Q: What chemical problem does this site on the ubiquinol-cytochrome c chaperone domain-containing protein from Alphaproteobacteria pose?

A: Its helices mix hydrophobic side chains with acidic and basic ones, so a binder has to cover the greasy surface while accommodating the charges beside it. Both the complexes and the binding outcomes described here are computed predictions, not measurements.

Q: The target sequence is: MFQRLFGRERQANRAITDALYTRIVAAARQEPFYSAWDVPDTPLGRFEMLSLHMFLFQHRLRGETGASAEIAQLLIDEFFLDVDHSLRELGISDVGVPKRMKKLAKMFYGRTESYKDALERDDHAALAAALMRNVRPDAKEWPQASELADYVFAANRALAELPSQDICAGKLTYPVPQAA

The starting design, a 68-residue minibinder, is: QDEDEEELEAYALLFAYIEFKRYLKNGDKDALITLPDGKTFTLKELFKYLRKKFKDFFDKEEEEEEED

Modelled complex:
């Protein structure tokens, strides 16, 4: 059975990536992260959680080909395109926008590289340390970093169990952080 | 690395603005957003707030780079 990936199917893929992005944002905003695990409920803390959940999605689709790879690429392109458009709306110059986009990408991928390395090594302590540095950089101690790391490992496994076909249909489910 | 922290905070506020726009497209156009410091904004008010914050920060960097 062959699927066509023409212009109309690219438009359908954007509807799919919009649905996936909405689910990623919703997962990153789950209240227990902030109320029980002390993720700062600030724009910066929300950005860190969004970045984390975007990374988990990209990590799930790493090495994919075909429709899955197109969906992954389109979603990350849309993620950065929204920033580009909003910077231009705010009046940032044609020279300044590309520079700011490069800095954002560097900060985003620099943060998530540690998460990738820790997950690939099955290294819970390294993951908790990376999360602490990014999410609570001002804290001397953050005991809930271990619980967030447990969540990230669980989310990575849950996403790995989702069939690529389901993700390409817009189906995406992250675990619920378990508050006592 | 204070400059990177300010820039990161500016991007975090930009993402809040982007998500608020998405929310208003799909919901109540008169809704307000409340930032963690308790300040509430319409979309227009948040845009003006971000415009001032971003232009002050990013235009200064451009002026320093164009330095002549």
């Amino acid at each position: 059975m062959f699927q066509r990936l023409f212009g109309r199917e690219r438009q359908a893929n954007r509807a799919i990536t919009d649905a996936l992005y909405t689910r990623i944002v919703a997962a990153a905003r789950q209240e227990p992260f902030y109320s029980a695990w002390d993720v700062p409920d600030t724009p910066l803390g929300r950005f860190e959680m969004l970045s984390l959940h975007m990374f988990l999605f990209q990590h799930r689709l790493r090495g994919e080909t075909g429709a899955s790879a197109e969906i992954a690429q389109l979603l990350i392109d849309e993620f950065f395109l929204d920033v580009d458009h909003s910077l231009r709306e705010l009046g940032i110059s044609d020279v300044g926008v590309p520079k700011r986009m490069k800095k954002l990408a560097k900060m985003f991928y620099g943060r998530t590289e540690s998460y990738k390395d820790a997950l690939e090594r099955d290294d819970h302590a390294a993951l908790a340390a990376a999360l602490m540095r990014n999410v609570r950089p001002d804290a001397k101690e953050w005991p809930q970093a271990s619980e967030l790391a447990d969540y990230v490992f669980a989310a990575n496994r849950a996403l790995a169990e989702l069939p690529s076909q389901d993700i390409c249909a817009g189906k995406l489910t992250y675990p619920v952080p378990q508050a006592a | 690395q204070d400059e990177d922290e300010e820039e990161l905070e500016a991007y975090a506020l930009l993402f809040a603005y982007i998500e608020f726009k998405r929310y208003l497209k799909n919901g109540d156009k008169d809704a307000l957003i409340t930032l963690p410091d308790g300040k509430t904004f319409t979309l227009k008010e948040l845009f003006k707030y971000l415009r001032k914050k971003f232009k002050d920060f990013f235009d200064k960097e451009e002026e320093e780079e164009e330095e002549d």

How do they meet?

A: The binder's first helix runs along target residues including Pro43, Phe47, Val83 and Leu104. Its second helix covers the target's Leu90 and reaches Arg100 and Lys103.

Q: The first trial mutates the binder with Y11D and F54V. What happens?

A: Predicted binding is weaker. In the starting design, Tyr11 lies against the target's Arg100, Leu104 and Met107 and hydrogen-bonds to the Arg100 backbone, while Phe54 covers Leu87 and Leu90. The variant has no reliable placement, but both smaller residues probably leave hydrophobic surface uncovered.

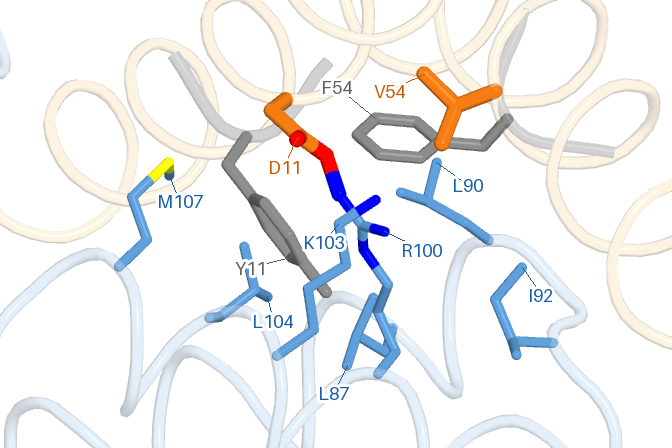
Y11D and F54V near target Leu87, Leu90, Leu104 and Met107, with old side chains gray, new ones orange and target residues blue. The close-ups each come from a single predicted structure, whose polar contacts are dashed; the text follows the consensus of the predictions, so the two can differ.

Q: What about Y11E with A12L?

A: Predicted binding is much weaker, and the complex is uncertain. Glutamate may suit the target's Leu104 and Met107 poorly, and leucine may crowd the spot where Ala12 meets its Pro43 and Leu44.

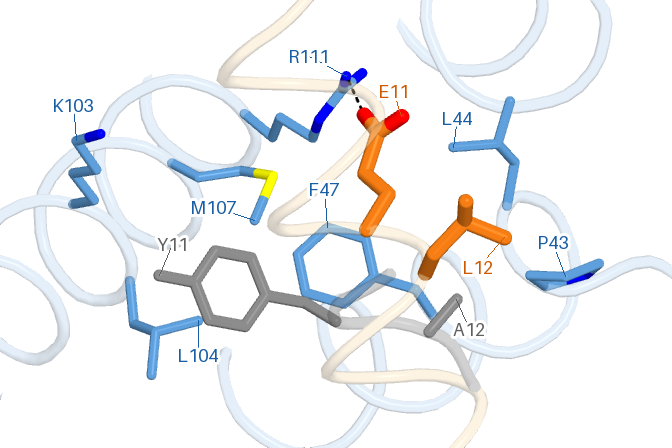
Y11E and A12L beside target Pro43, Leu44, Leu104 and Met107.

Q: And I18V with F47K?

A: This pair gives stronger predicted binding and becomes the working design. Val18 keeps the target's Asp82 and Val83 but drops Ser86. Lys47 stays against its Glu89, plausibly a good neighbor for a positive charge, and leaves Leu90. The binder's Tyr17 now reaches Leu90, and Arg51 hydrogen-bonds to the Glu89 backbone. Either mutation could be responsible.

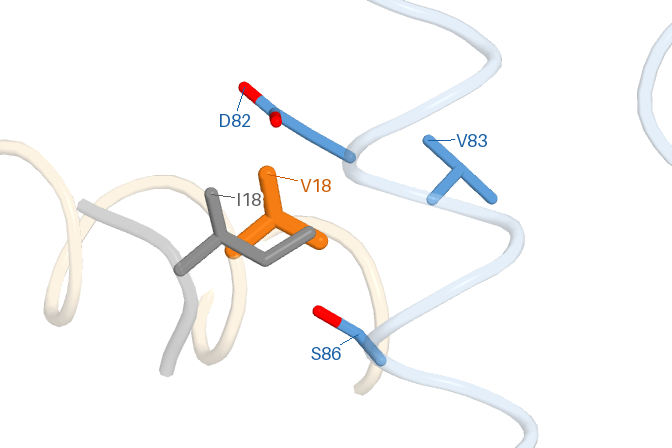
I18V beside target Asp82, Val83 and Ser86.

Q: How do L14A and Y17F fare?

A: They leave predicted binding far weaker, with no dependable pose. Leu14 normally sits against the target's Val83, Ser86 and Leu87, which alanine probably cannot cover. Phenylalanine lacks the hydroxyl that lets Tyr17 hydrogen-bond to the target's Glu89.

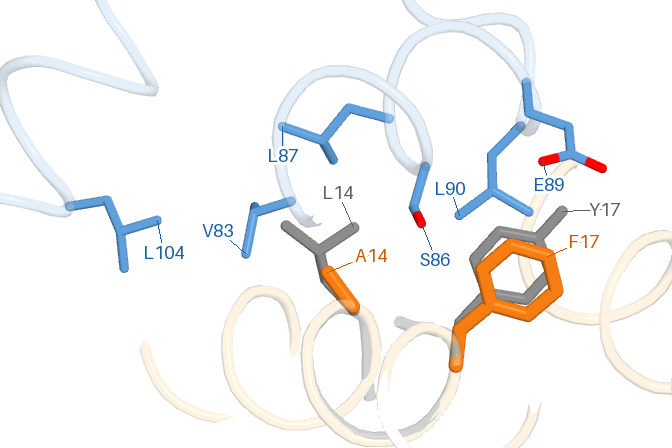
L14A and Y17F near target Val83, Ser86, Leu87 and Glu89.

Q: What comes of R51G and F54Y, in the second helix?

A: Predicted binding weakens. Tyr54 contacts the target's Leu90 as phenylalanine does, but Gly51 only grazes it and loses arginine's hydrogen bond to the Glu89 backbone. Glycine also tends to destabilize helices, making it the likelier cause.

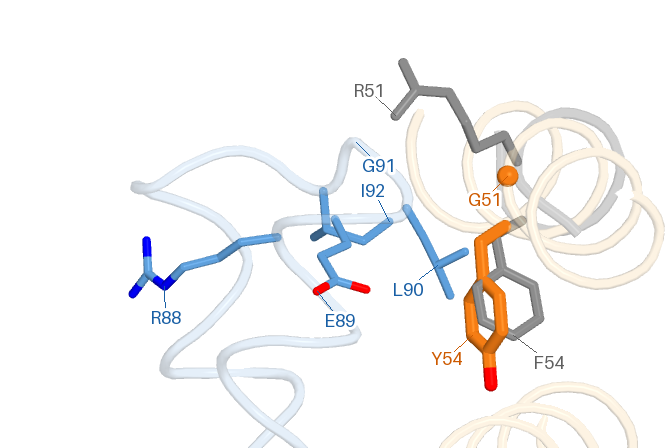
R51G and F54Y around target Glu89 and Leu90.

Q: Suppose the mutations are Y11K and P36D.

A: Predicted binding is essentially unchanged, so the working design stays. Lys11 still rests on the target's Leu104 and Met107, suggesting that its long carbon chain can stand in for the ring where shorter acids may not. In the binder's loop, Asp36 keeps the target's Thr42 but loses Pro43, while Thr34 gains a backbone hydrogen bond with the target's Arg46.

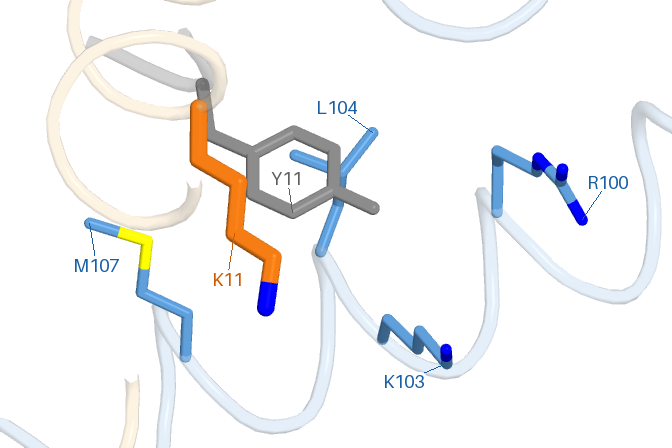
Y11K among target Arg100, Lys103, Leu104 and Met107.

Q: What do A12N and F15D do?

A: They make predicted binding much weaker, and no trustworthy complex emerges. Phe15 ordinarily occupies a hydrophobic patch formed by the target's Phe47, Phe79, Val83 and Leu104, where burying a carboxylate should be costly. Asparagine also brings bulk and polarity to Ala12's spot beside the target's Pro43 and Leu44.

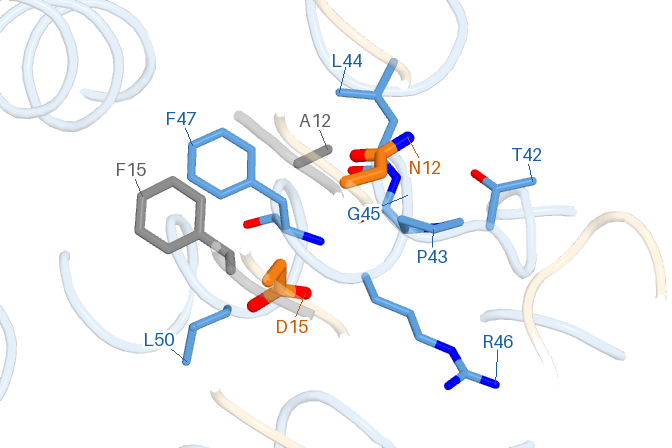
F15D and A12N, laid onto the earlier design's pose, near target Pro43, Leu44 and Phe47.

Q: Next come L8T, F15I and L32T together.

A: Predicted binding is stronger, and all three enter the working design. Ile15 keeps the target's Phe47 and Phe79 while releasing Val83 and Leu104. Thr8 keeps Met107 but leaves Leu44, and position 32 has no lasting contact either way. The binder's Tyr11 gains the target's Lys103, and Phe58 gains a backbone hydrogen bond with Arg100. Smaller side chains may let the helices settle better, though no mutation is isolated.

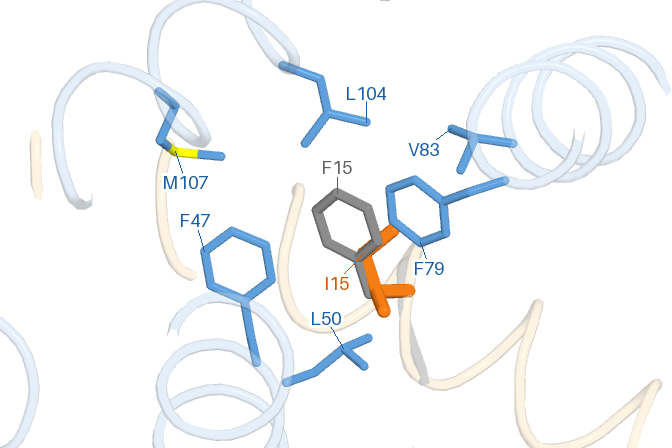
F15I near target Phe47, Phe79, Val83 and Leu104.

Q: What is the result of Y17Q with E62N?

A: Far weaker predicted binding. Tyr17 lies on the target's Ser86 and Leu90 and hydrogen-bonds to Glu89, whereas glutamine loses that bond and hardly reaches the other two. Asn62 gives up a faint contact near the target's Lys99 and Arg100, along with a negative charge. Across the interface, the binder's Glu19 also loses the target's Tyr21 and pairs with Arg29.

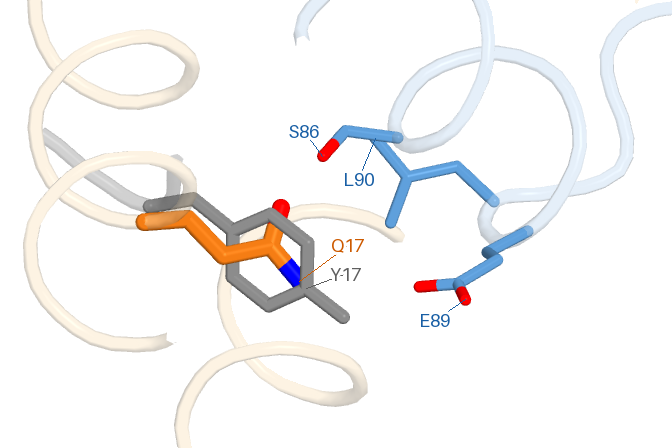
Y17Q beside target Ser86, Glu89 and Leu90.

Q: And L14Y, L50V and R51H?

A: Predicted binding is much weaker here, with the binder's placement unresolved. Tyrosine may be too large for Leu14's seat on the target's Val83, Ser86 and Leu87. The binder's Leu50 and Arg51 both cover the target's Leu90, and their shorter replacements may not reach it.

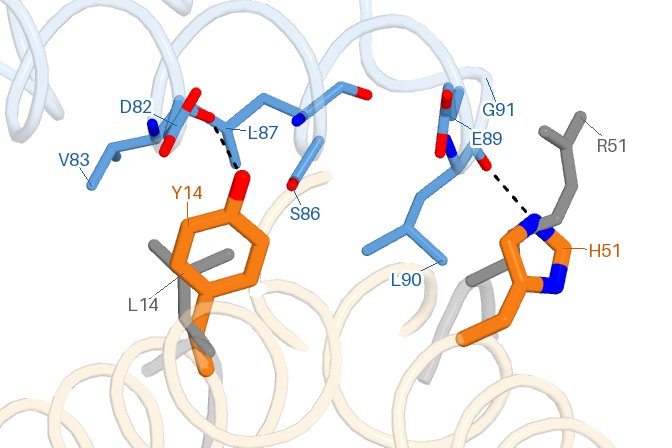
L14Y and R51H near target Val83, Leu87, Glu89 and Leu90.

Q: What follows from F58Y and E61M?

A: The prediction is for much weaker binding. Tyr58 still touches the target's Arg100 but loses the backbone hydrogen bond and the Ile92 contact. Met61 lies against its Lys99 and Lys103 but cannot keep glutamate's salt bridge to Lys103. The binder's Tyr17 and Phe54 also come off the target's Leu90, suggesting a wider shift.

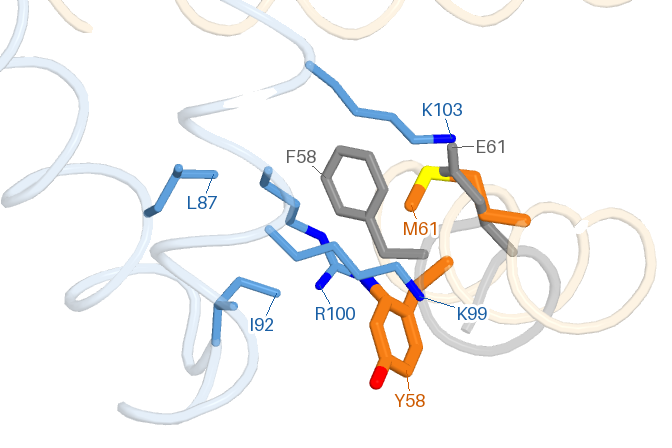
F58Y and E61M near target Ile92, Lys99, Arg100 and Lys103.

Q: How about A12D, P36W and L50W?

A: Predicted binding becomes far weaker, without a credible pose. Asp12 would put a charge where alanine meets the target's Pro43, Leu44 and Phe47. The tryptophans may crowd its Thr42 and Pro43 on one side and Leu90 on the other. Each variant enlarging Ala12 has fared badly, though always with other mutations present.

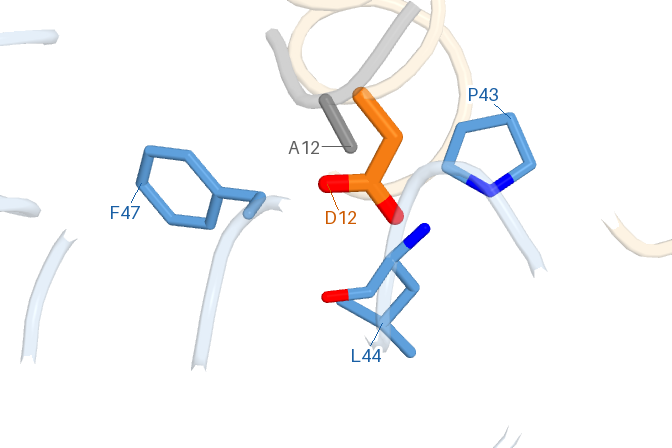
A12D, laid onto the earlier design's pose, beside target Pro43, Leu44 and Phe47.

Q: What if I15F and V18I restore two starting residues, alongside K47L?

A: Predicted binding ends up much weaker, although each new side chain touches more of the target. Phe15 regains Val83 and Leu104, Ile18 regains Ser86, and Leu47 adds Leu90. However, the binder's Tyr17 loses the target's Leu90, and Glu19 loses Tyr21. Extra bulk may displace these neighbors, and leucine removes the positive charge beside the target's Glu89.

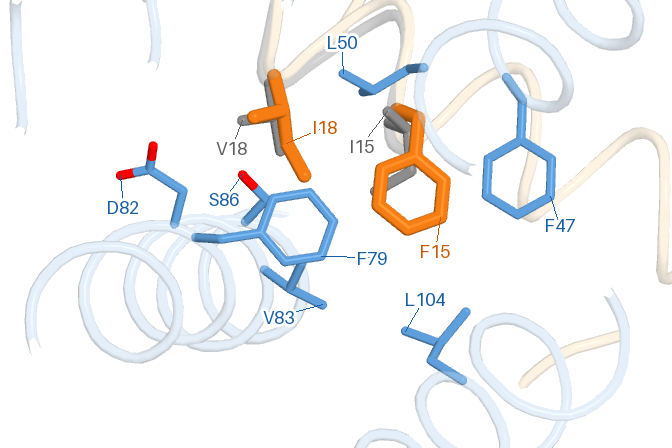
I15F and V18I near target Phe47, Phe79, Val83 and Ser86.

Q: Where do E19L and R22S lead?

A: To far weaker predicted binding. The binder's Glu19 hydrogen-bonds to the target's Tyr21, and Arg22 rests on that ring and bonds to the Asp18 backbone. Leu19 turns to the target's Val25 and Leu50, while Ser22 scarcely reaches Tyr21. The new hydrophobic contacts apparently do not make up for the lost polar ones.

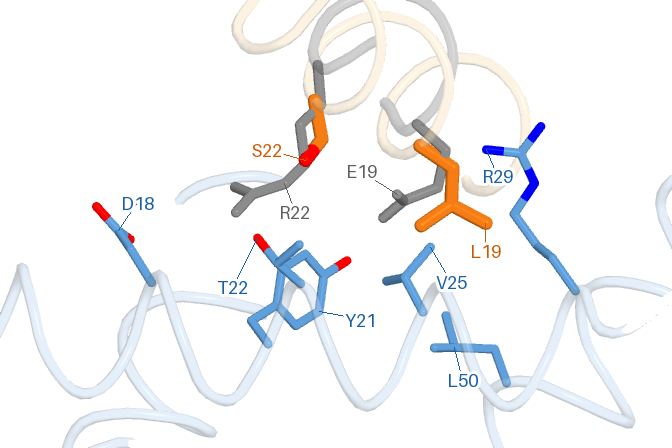
E19L and R22S near target Asp18, Tyr21, Val25 and Leu50.

Q: What happens with E61Q and E62D?

A: Predicted binding strengthens, and both join the working design. Gln61 trades a salt bridge with the target's Lys103 for hydrogen bonds to Arg100 and Lys103. Asp62 forms salt bridges with Lys99 and Arg100, which glutamate only brushes. Together they seem to match this basic cluster better, despite carrying less negative charge.

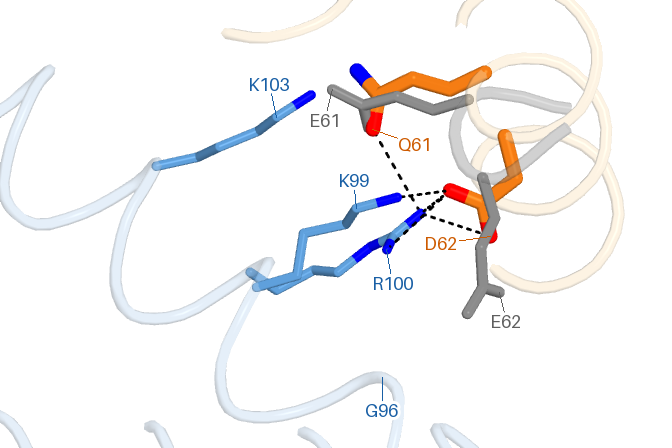
E61Q and E62D facing target Lys99, Arg100 and Lys103.

Q: And Y23D with R51K?

A: Predicted binding stays about level, and neither is kept. Asp23 makes a salt bridge with the target's Arg29, where tyrosine has no stable contact. Lys51 still covers the target's Leu90 but loses the hydrogen bond to the Glu89 backbone. The effects may cancel, or both may be small.

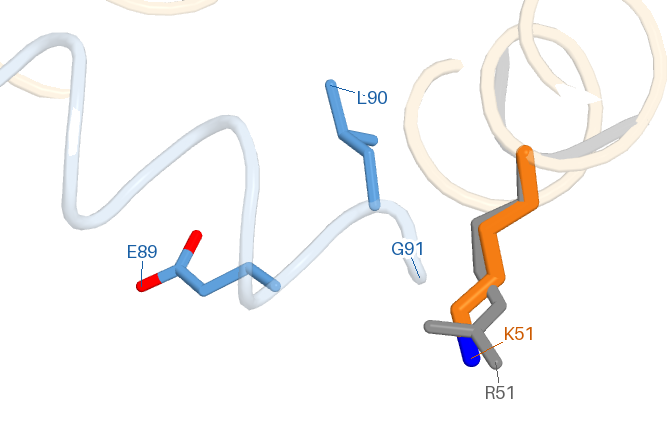
R51K beside target Glu89, Leu90 and Gly91.

Q: What if R51K is paired with L14I?

A: Then predicted binding is weaker. Lys51 again lacks the hydrogen bond, and Ile14 holds only the target's Leu87, losing Val83 and Ser86. The binder's Tyr11 also loses its bond to the target's Arg100 backbone. Isoleucine branches closer to the backbone and may fit less well, although the previous trial does not fully clear lysine, since Asp23 could have compensated.

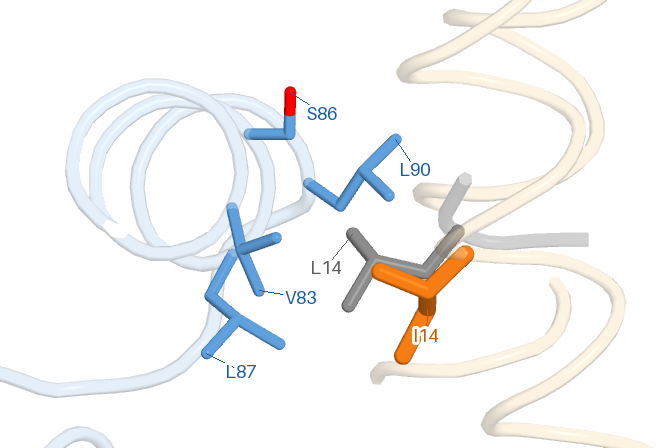
L14I near target Val83, Ser86 and Leu87.

Q: How does the design respond to E7D, I15H and E19Q?

A: With much weaker predicted binding. The shorter Asp7 loses the salt bridge to the target's Lys103. His15 trades the target's Phe79 for Leu50 while keeping Phe47, placing a polar ring in a hydrophobic patch. Gln19 retains the hydrogen bond to its Tyr21 but no longer nestles against it. Any of these could contribute.

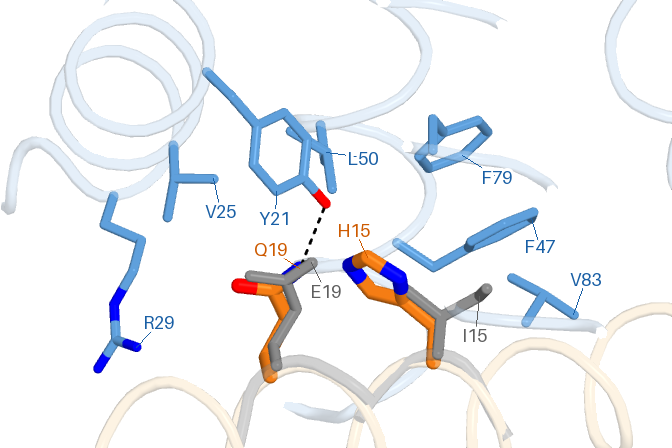
I15H and E19Q near target Tyr21, Phe47, Leu50 and Phe79.

Q: Which design comes out best overall?

A: The one carrying L8T, F15I, V18 from I18V, L32T, F47K, E61Q and E62D. Its modeled interface is confident, and its predicted binding is far stronger than the starting design's.

Its sequence is: QDEDEEETEAYALLIAYVEFKRYLKNGDKDATITLPDGKTFTLKELKKYLRKKFKDFFDKQDEEEEED

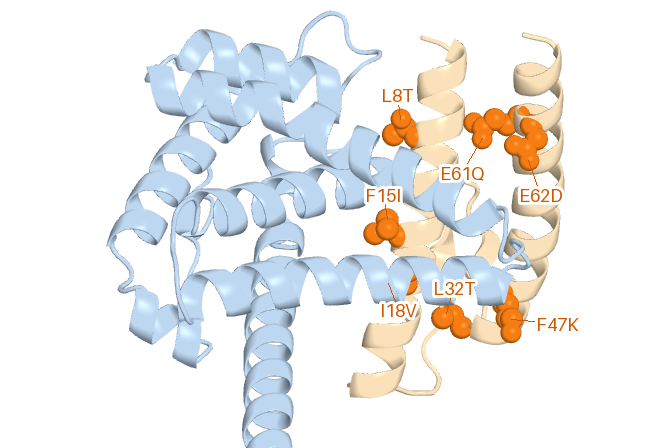
The final complex, with the target pale blue, the binder pale orange and side chains that differ from the start as orange spheres.

Q: So what does this target want from a binder?

A: The predictions favor a closely fitted hydrophobic core, bearing in mind that every trial changes several residues. On the first helix, that means a small Ala12 against the target's Pro43, Leu14 against Val83 and Leu87, Ile15 against Phe47 and Phe79, and a compact Val18. Position 11 suits tyrosine, or apparently lysine, long enough to cover the target's Leu104 and Met107. On the second helix, Leu50, Arg51 and Phe54 surround the target's Leu90, and Phe58 meets Ile92.

Around the core, they favor matched polar partners: the binder's Tyr17 and Lys47 at the target's Glu89, Glu19 and Arg22 at its Tyr21, and Glu7, Gln61 and Asp62 at its Lys99, Arg100 and Lys103.

They argue against acids at binder positions 11, 12 and 15, reshaping Leu14, stripping Tyr17 of its hydroxyl or ring, and adding bulk that gains contacts for one side chain at its neighbors' expense.